Side-chain replacements in a minibinder against LigA

An arginine in a loop of LigA, an aromatic ring-opening dioxygenase from Pseudomonadota, lies across neighboring strands of the 68-residue minibinder studied here. All complexes described are models, and each binding outcome is a prediction drawn from them rather than a measurement.

Target sequence: MSAAKAPYHAHIYYDAASRPRAEEARRNLCEAMAGNDWPHLRFVGSLRDAPAGPHPLPQFEIHFTRDALAEVRAFIAERGLRALIHPLTDDDLADHTTLAEWMGEPLPLDTATLDPPGRNQGVPRFGISDF

Starting binder: PVTEEELKKIEKDAKKTGLKYYNLLPNVEGDLLYVNANLPDKPSSVVEWSFEKINGEWKFISYVIVKI

Predicted structure:
Amino acid sequence: MSAAKAPYHAHIYYDAASRPRAEEARRNLCEAMAGNDWPHLRFVGSLRDAPAGPHPLPQFEIHFTRDALAEVRAFIAERGLRALIHPLTDDDLADHTTLAEWMGEPLPLDTATLDPPGRNQGVPRFGISDF
Amino acid sequence: PVTEEELKKIEKDAKKTGLKYYNLLPNVEGDLLYVNANLPDKPSSVVEWSFEKINGEWKFISYVIVKI
């Protein structure tokens, strides 16, 4: 897999006040993916209205290839949404810390939910939607 | 909105997938229902079951496990 096609996730956070804006963003992303306007966008998750995994706020996630990173940044920034953008590597902790990019104020992630560093080196870490 | 009776039926379908999970969290979008849950064996992932409303009943379509 080329570096341009490496898997990335973004998590778009919201609270009760911003949920309508997050809903609209999610709908726009679903439409872009369905229309094939954004072929590098590979998955749009549903809204999750409670904390899960390392995420302390409600969020929905998107999966995309590295070559869409600039487009994803622009999309999120234009809407003033808070987000975490990270790669999917063998190092889950690094993905959410040293390799992570925050849009807006960073959140304190629950890193205890992450896989230990180095445990999965050389093992692909994919769900169904991770290419 | 999902009634208590509907949630019980949905959970029966979710249990048939054989996954250990907790904290079912439904989200209705028109005729689609997404149900998320945490996975104790994969704490950095969630499962998402999808249902479609057919003849007034939520019918199971599929599920995915996603890293979050």

That arginine, target Arg48, meets binder Leu25, Asn36 and Val46. Binder Asn36 and Glu48 hydrogen-bond to target Ser46, while binder Glu29 and Lys67 form salt bridges with target Arg26 and Asp92, respectively. Each mutant is made from, and compared with, the best design so far, called the incumbent.

K67R with I68V leaves predicted binding about level. The arginine keeps the salt bridge to target Asp92 and adds Asp115 and Asn120 as partners, but a backbone hydrogen bond to target His9 goes. The shorter binder Val68 retains target Ala52 and His55 and loses Gly53 and Glu61. Gains and losses may cancel, and the starting design stays.

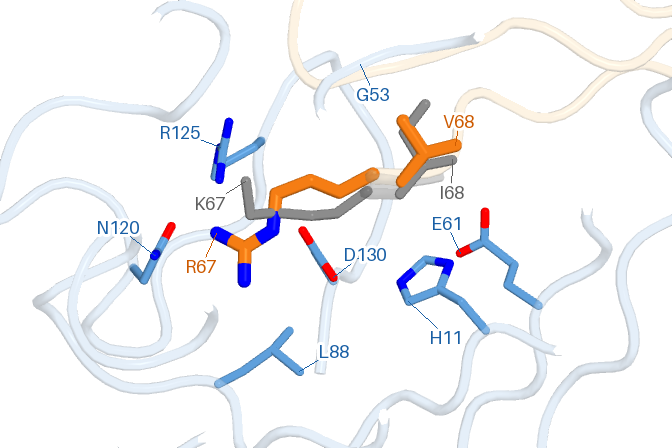
K67R and I68V near target Glu61, Asn120 and Arg125, with old side chains gray, new ones orange and target residues blue. Here and below, any dashes link polar atoms that lie close in one sampled model; the description keeps to bonds found in a majority of the models.

A37F with V66A is expected to be a far weaker binder. The mutant cannot be placed reliably on the target. Binder Ala37 has no steady contact, whereas Val66 rests on target Phe43, Glu61 and His63, so lost packing at 66 or added bulk at 37 could be responsible.

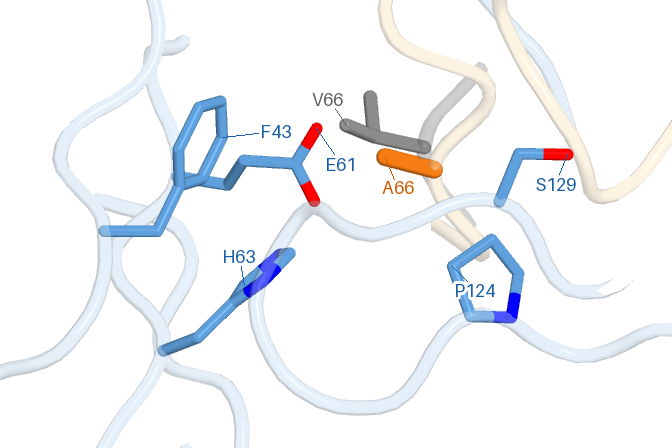
V66A beside target Phe43, Glu61 and His63.

N27M with I65L is about even by the score and is not kept. Binder residue 27 trades a hydrogen bond to the backbone of target Leu47 for packing against Ser46 and Leu47, perhaps a fair exchange. Neither side chain at binder position 65 holds a steady contact.

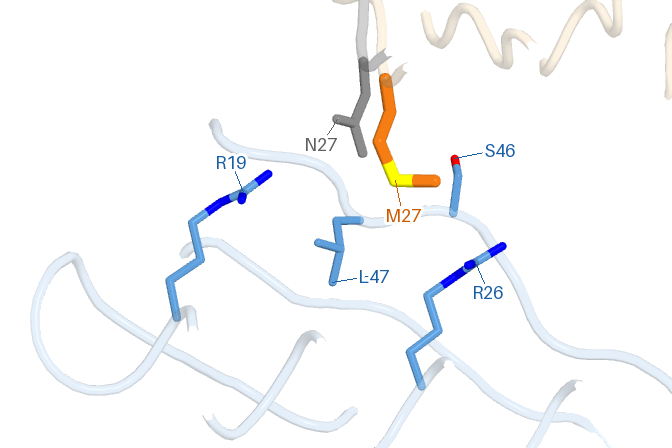
N27M beside target Ser46 and Leu47.

S45F with I68V is predicted to boost binding and becomes the incumbent. Binder Phe45 grazes target Asp115, where serine has no lasting partner, and Val68 keeps only target Ala52. These sparse contacts do not explain the gain, and neither replacement is tested alone.

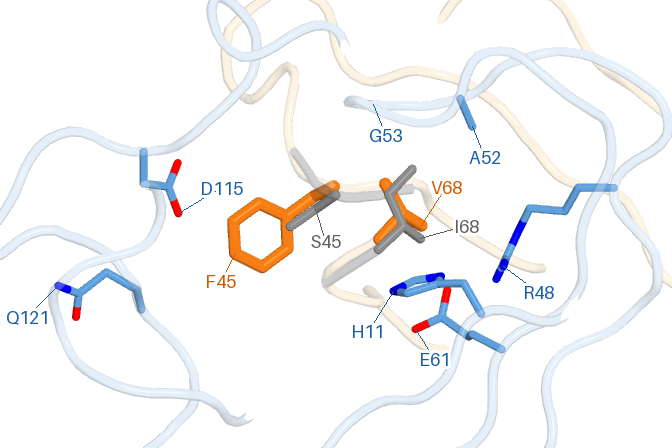
S45F and I68V with target Ala52, Glu61 and Asp115.

V46Y is inferior by the score. Binder Val46 sits against target Arg48, while tyrosine only skims Gly45, Ser46 and Glu61. Nearby hydrogen bonds rearrange, with binder Asn36 taking over the target Leu47 backbone from Asn27, which suggests that the ring is too large to fit without shifting its neighbors.

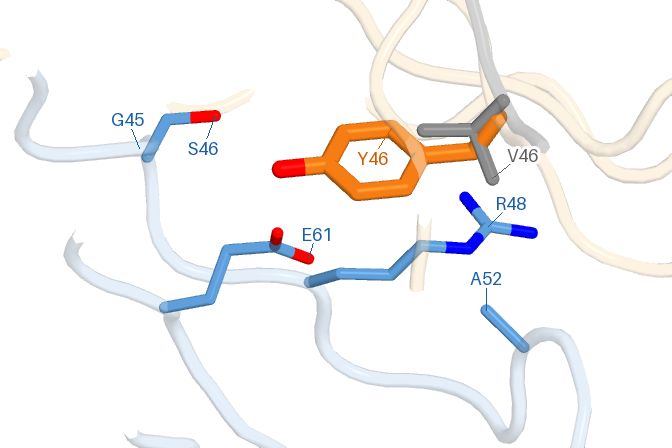
V46Y among target Gly45, Ser46, Arg48 and Glu61.

Combining N27D and K67R is predicted to diminish binding sharply, and no dependable bound arrangement emerges. In the incumbent, binder Asn27 bonds to the target Leu47 backbone, and Lys67 engages target Asp92, Asp115 and Asn120. Aspartate lacks asparagine's side-chain hydrogen-bond donor, which may matter, but the arginine could share the blame.

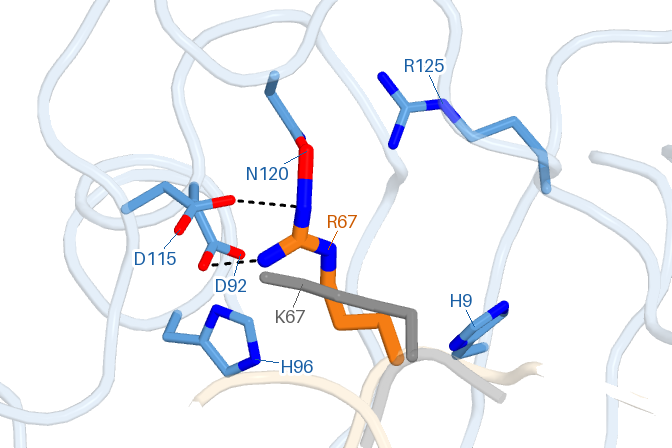
K67R with target Asp92, Asp115 and Asn120.

N27L alone is expected to be a weaker binder. Leucine lies against target Ser46 and Leu47 and gives up the backbone hydrogen bond. Methionine makes the same trade in its pair without evident cost, so side-chain shape may matter alongside the missing bond.

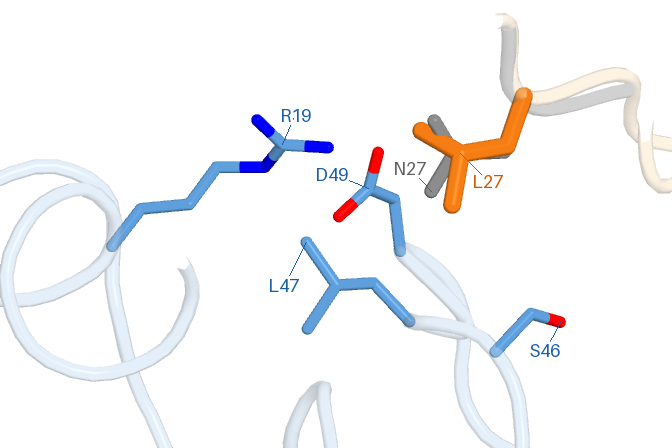
N27L next to target Ser46 and Leu47.

K42S is superior by the score and is carried forward. Binder Lys42, in a loop, has no steady partner, but serine touches target Phe126. Binder Leu19 and Leu39 also close on that ring, and Phe45 meets target Arg125. Removing a long, charged side chain plausibly lets nonpolar groups gather around the phenylalanine.

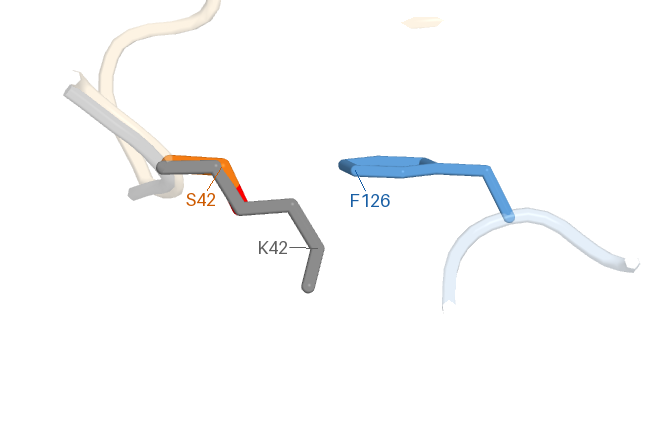
K42S beside target Phe126.

S44I with V68Q is predicted to diminish binding greatly, and the mutant's placement is uncertain. Isoleucine cannot reproduce the hydrogen bond from binder Ser44 to target Asp115, a plausible cost. Binder Val68 only brushes the target around Ala52 and His55, though harm from glutamine cannot be excluded.

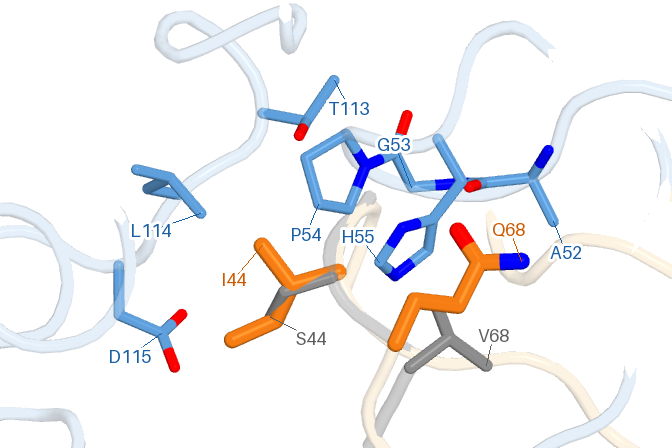
S44I and V68Q, laid onto the earlier design's pose, with target Ala52, His55, Thr113 and Asp115.

By the score, F45Y with K67T is far inferior. Threonine, short and neutral, loses the salt bridges to target Asp92 and Asp115. Binder residue 45 leaves target Arg125 and Phe126, and binder Leu19 and Leu39 come off Phe126 too. Charge pairing and packing suffer together, so neither replacement can be singled out.

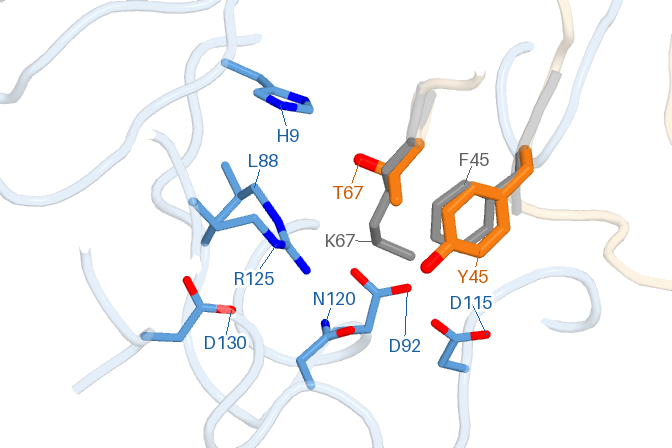
F45Y and K67T with target Asp92, Asp115 and Arg125.

K67R by itself is expected to make a weaker binder. Lysine reaches target Leu88, Asp92, Asp115 and Asn120. Of these, arginine keeps only Asp115, turning to target His9, Asp130 and the Arg119 backbone. Positive charge is apparently not enough, and lysine's compact tip seems to suit this incumbent better.

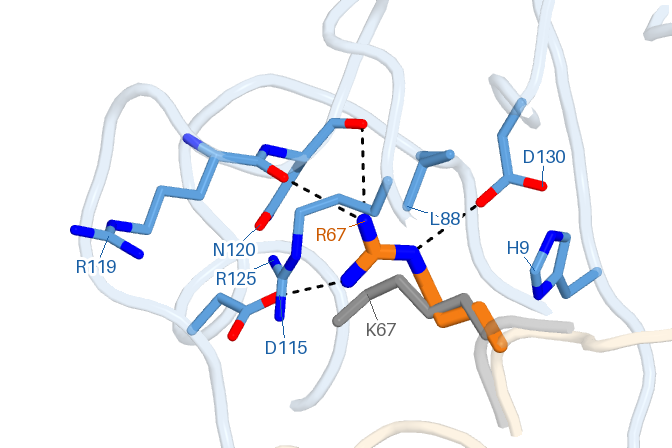
K67R among target His9, Asp115, Arg119 and Asp130.

N27W with L39F is much inferior by the score and yields no trustworthy complex. In the incumbent, binder Asn27 now hydrogen-bonds to target Arg19, and Leu39 leans on target Phe126. Either larger ring might crowd its site.

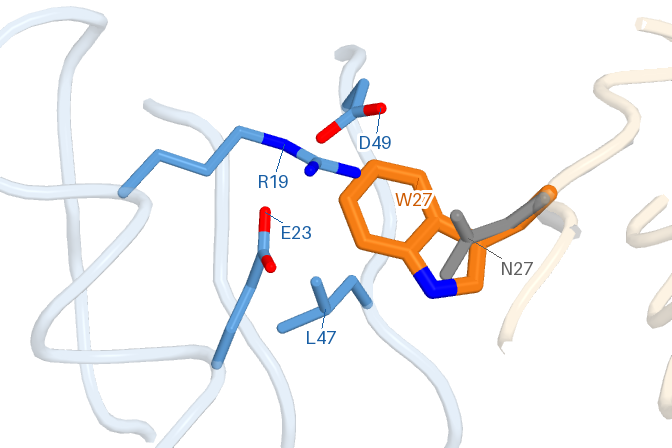
N27W, laid onto the earlier design's pose, near target Arg19, Glu23 and Leu47.

V46Y, now in the binder carrying Ser42, is predicted to diminish binding severely. Valine's light contact with target Arg48 and Ala52 becomes light contact with Phe43, Gly45 and Glu61. Binder Leu19, Leu25 and Asn27 lose target Phe126, Asp49 and Arg19, respectively. Again, bulk here seems to unsettle the wider interface.

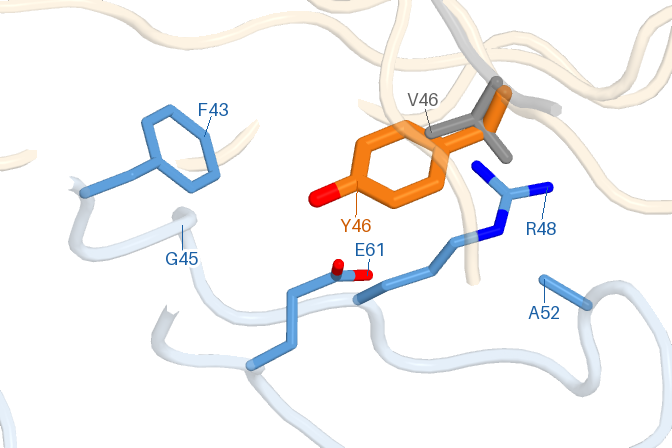
V46Y with target Phe43, Gly45, Arg48 and Glu61.

A14L with N27V is expected to be a stronger binder, and both replacements enter the incumbent. Binder Val27 gives up the bond to target Arg19 for nonpolar contact with Leu47. Binder Tyr34 gains a hydrogen bond to target Arg26 and binder Glu48 settles against target Ser46, although binder Glu29 nears the like-charged target Glu23. Compact, strand-favoring valine may fit where leucine does not. However, Leu14, in the binder helix and without steady target contact, could contribute through the fold.

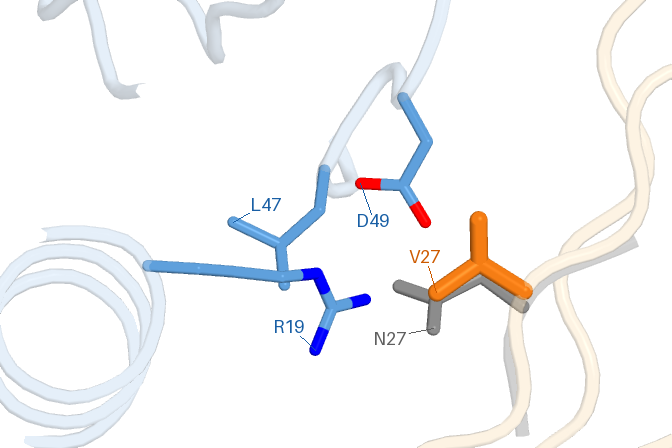
N27V near target Arg19, Leu47 and Asp49.

P26L with F60Y proves inferior by the score. Neither binder position has a steady target contact before or after. Binder Glu48 gains a salt bridge to target Arg48 while binder Leu19 loses target Phe126, pointing to an indirect effect.

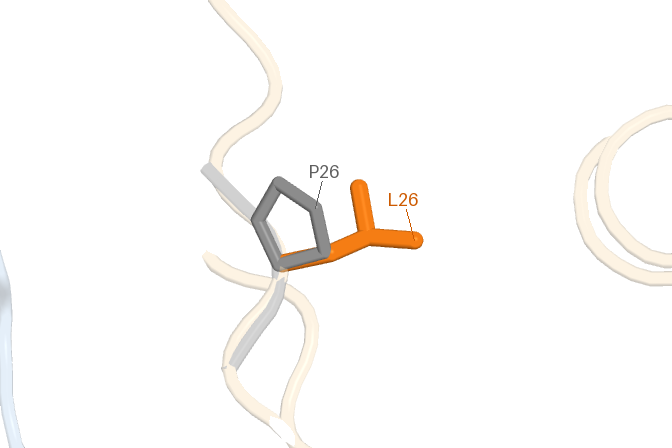
P26L, with no target residue close enough to draw.

S50T makes no appreciable difference to predicted binding, and the incumbent stands. Neither serine nor threonine engages the target from this binder strand position.

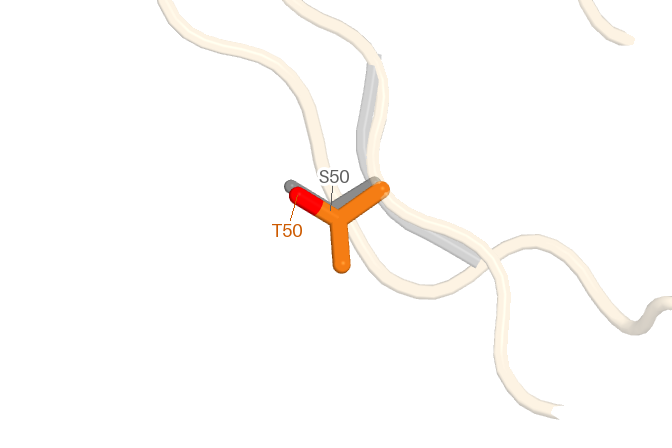
S50T, with no target residue within drawing distance.

The mutant bearing V64K and K67H is expected to be a much weaker binder. Binder Lys64 still touches target Phe43, but His67 exchanges the links to target Asp92, Asp115 and Asn120 for a hydrogen bond to Asp130. Mostly neutral histidine is probably a poor partner for the aspartates, though a charge beside Phe43 may also hurt.

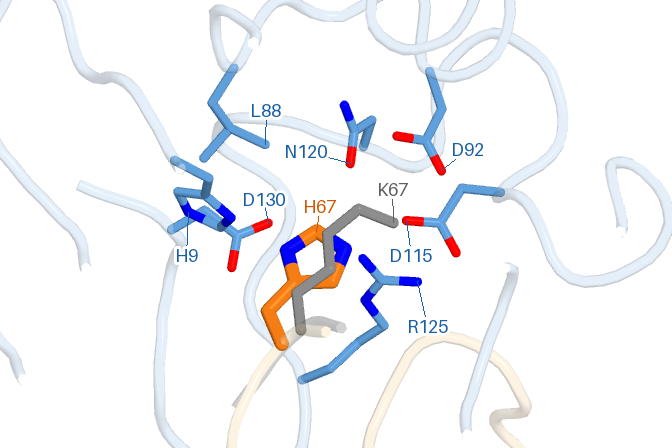
K67H among target Asp92, Asp115, Asn120 and Asp130.

P26L alone is predicted to diminish binding, so F60Y is not needed for the earlier decline. Binder residue 26 still has no steady partner, and binder Leu19 again leaves target Phe126. Proline may hold the backbone in a shape that positions that loop.

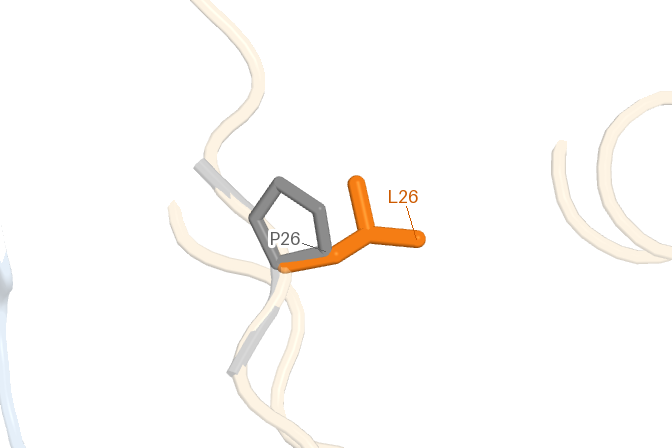
P26L on the binder, with no target residue near enough to show.

L19I is roughly tied by the score and is not adopted. Isoleucine loses leucine's contact with target Phe126 at no clear cost, so losing that contact is unlikely to explain the P26L result by itself.

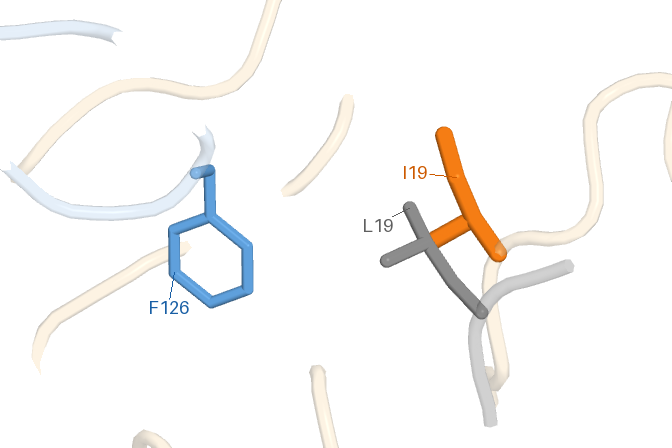
L19I beside target Phe126.

The best design overall carries A14L, N27V, K42S, S45F and I68V. Its interface is modeled with confidence, and it is expected to be a far stronger binder than the start.

Final binder: PVTEEELKKIEKDLKKTGLKYYNLLPVVEGDLLYVNANLPDSPSFVVEWSFEKINGEWKFISYVIVKV

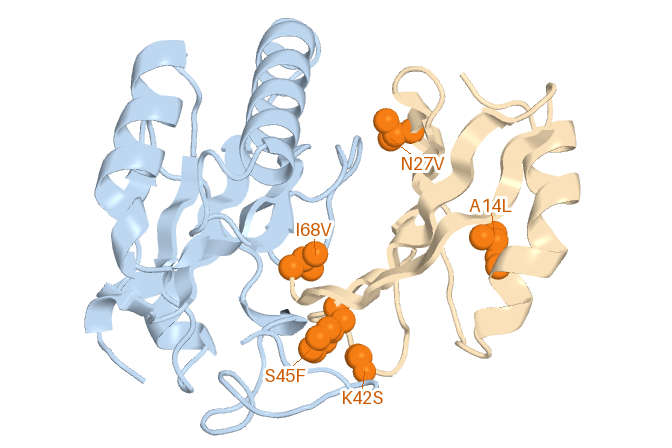
The whole final complex, with the target pale blue, the binder pale orange and side chains that differ from the start as orange spheres.

For this target, the predictions favor a binder sheet laid along the loop around target Arg48, with nonpolar binder Leu25 and Val27 for packing and polar Asn36 and Glu48 for hydrogen bonds to target Ser46. Binder Glu29 and Tyr34 hold target Arg26, and valines at binder positions 64 and 66 cover target Phe43. Around target Phe126, the models prefer a small serine at binder position 42, accompanied by nonpolar Leu39, Phe45 and Ile65. They favor lysine at binder position 67 to pair with target Asp92 and Asp115, with the hydroxyl of binder Ser44 also reaching Asp115.

Single replacements argue against tyrosine at binder position 46, leucine at 26 or 27, and arginine at 67. Less certainly, because the evidence comes from pairs, the predictions also disfavor removing the charge at 67, shrinking 66, losing the hydroxyl at 44, and placing an acid or a large ring at 27.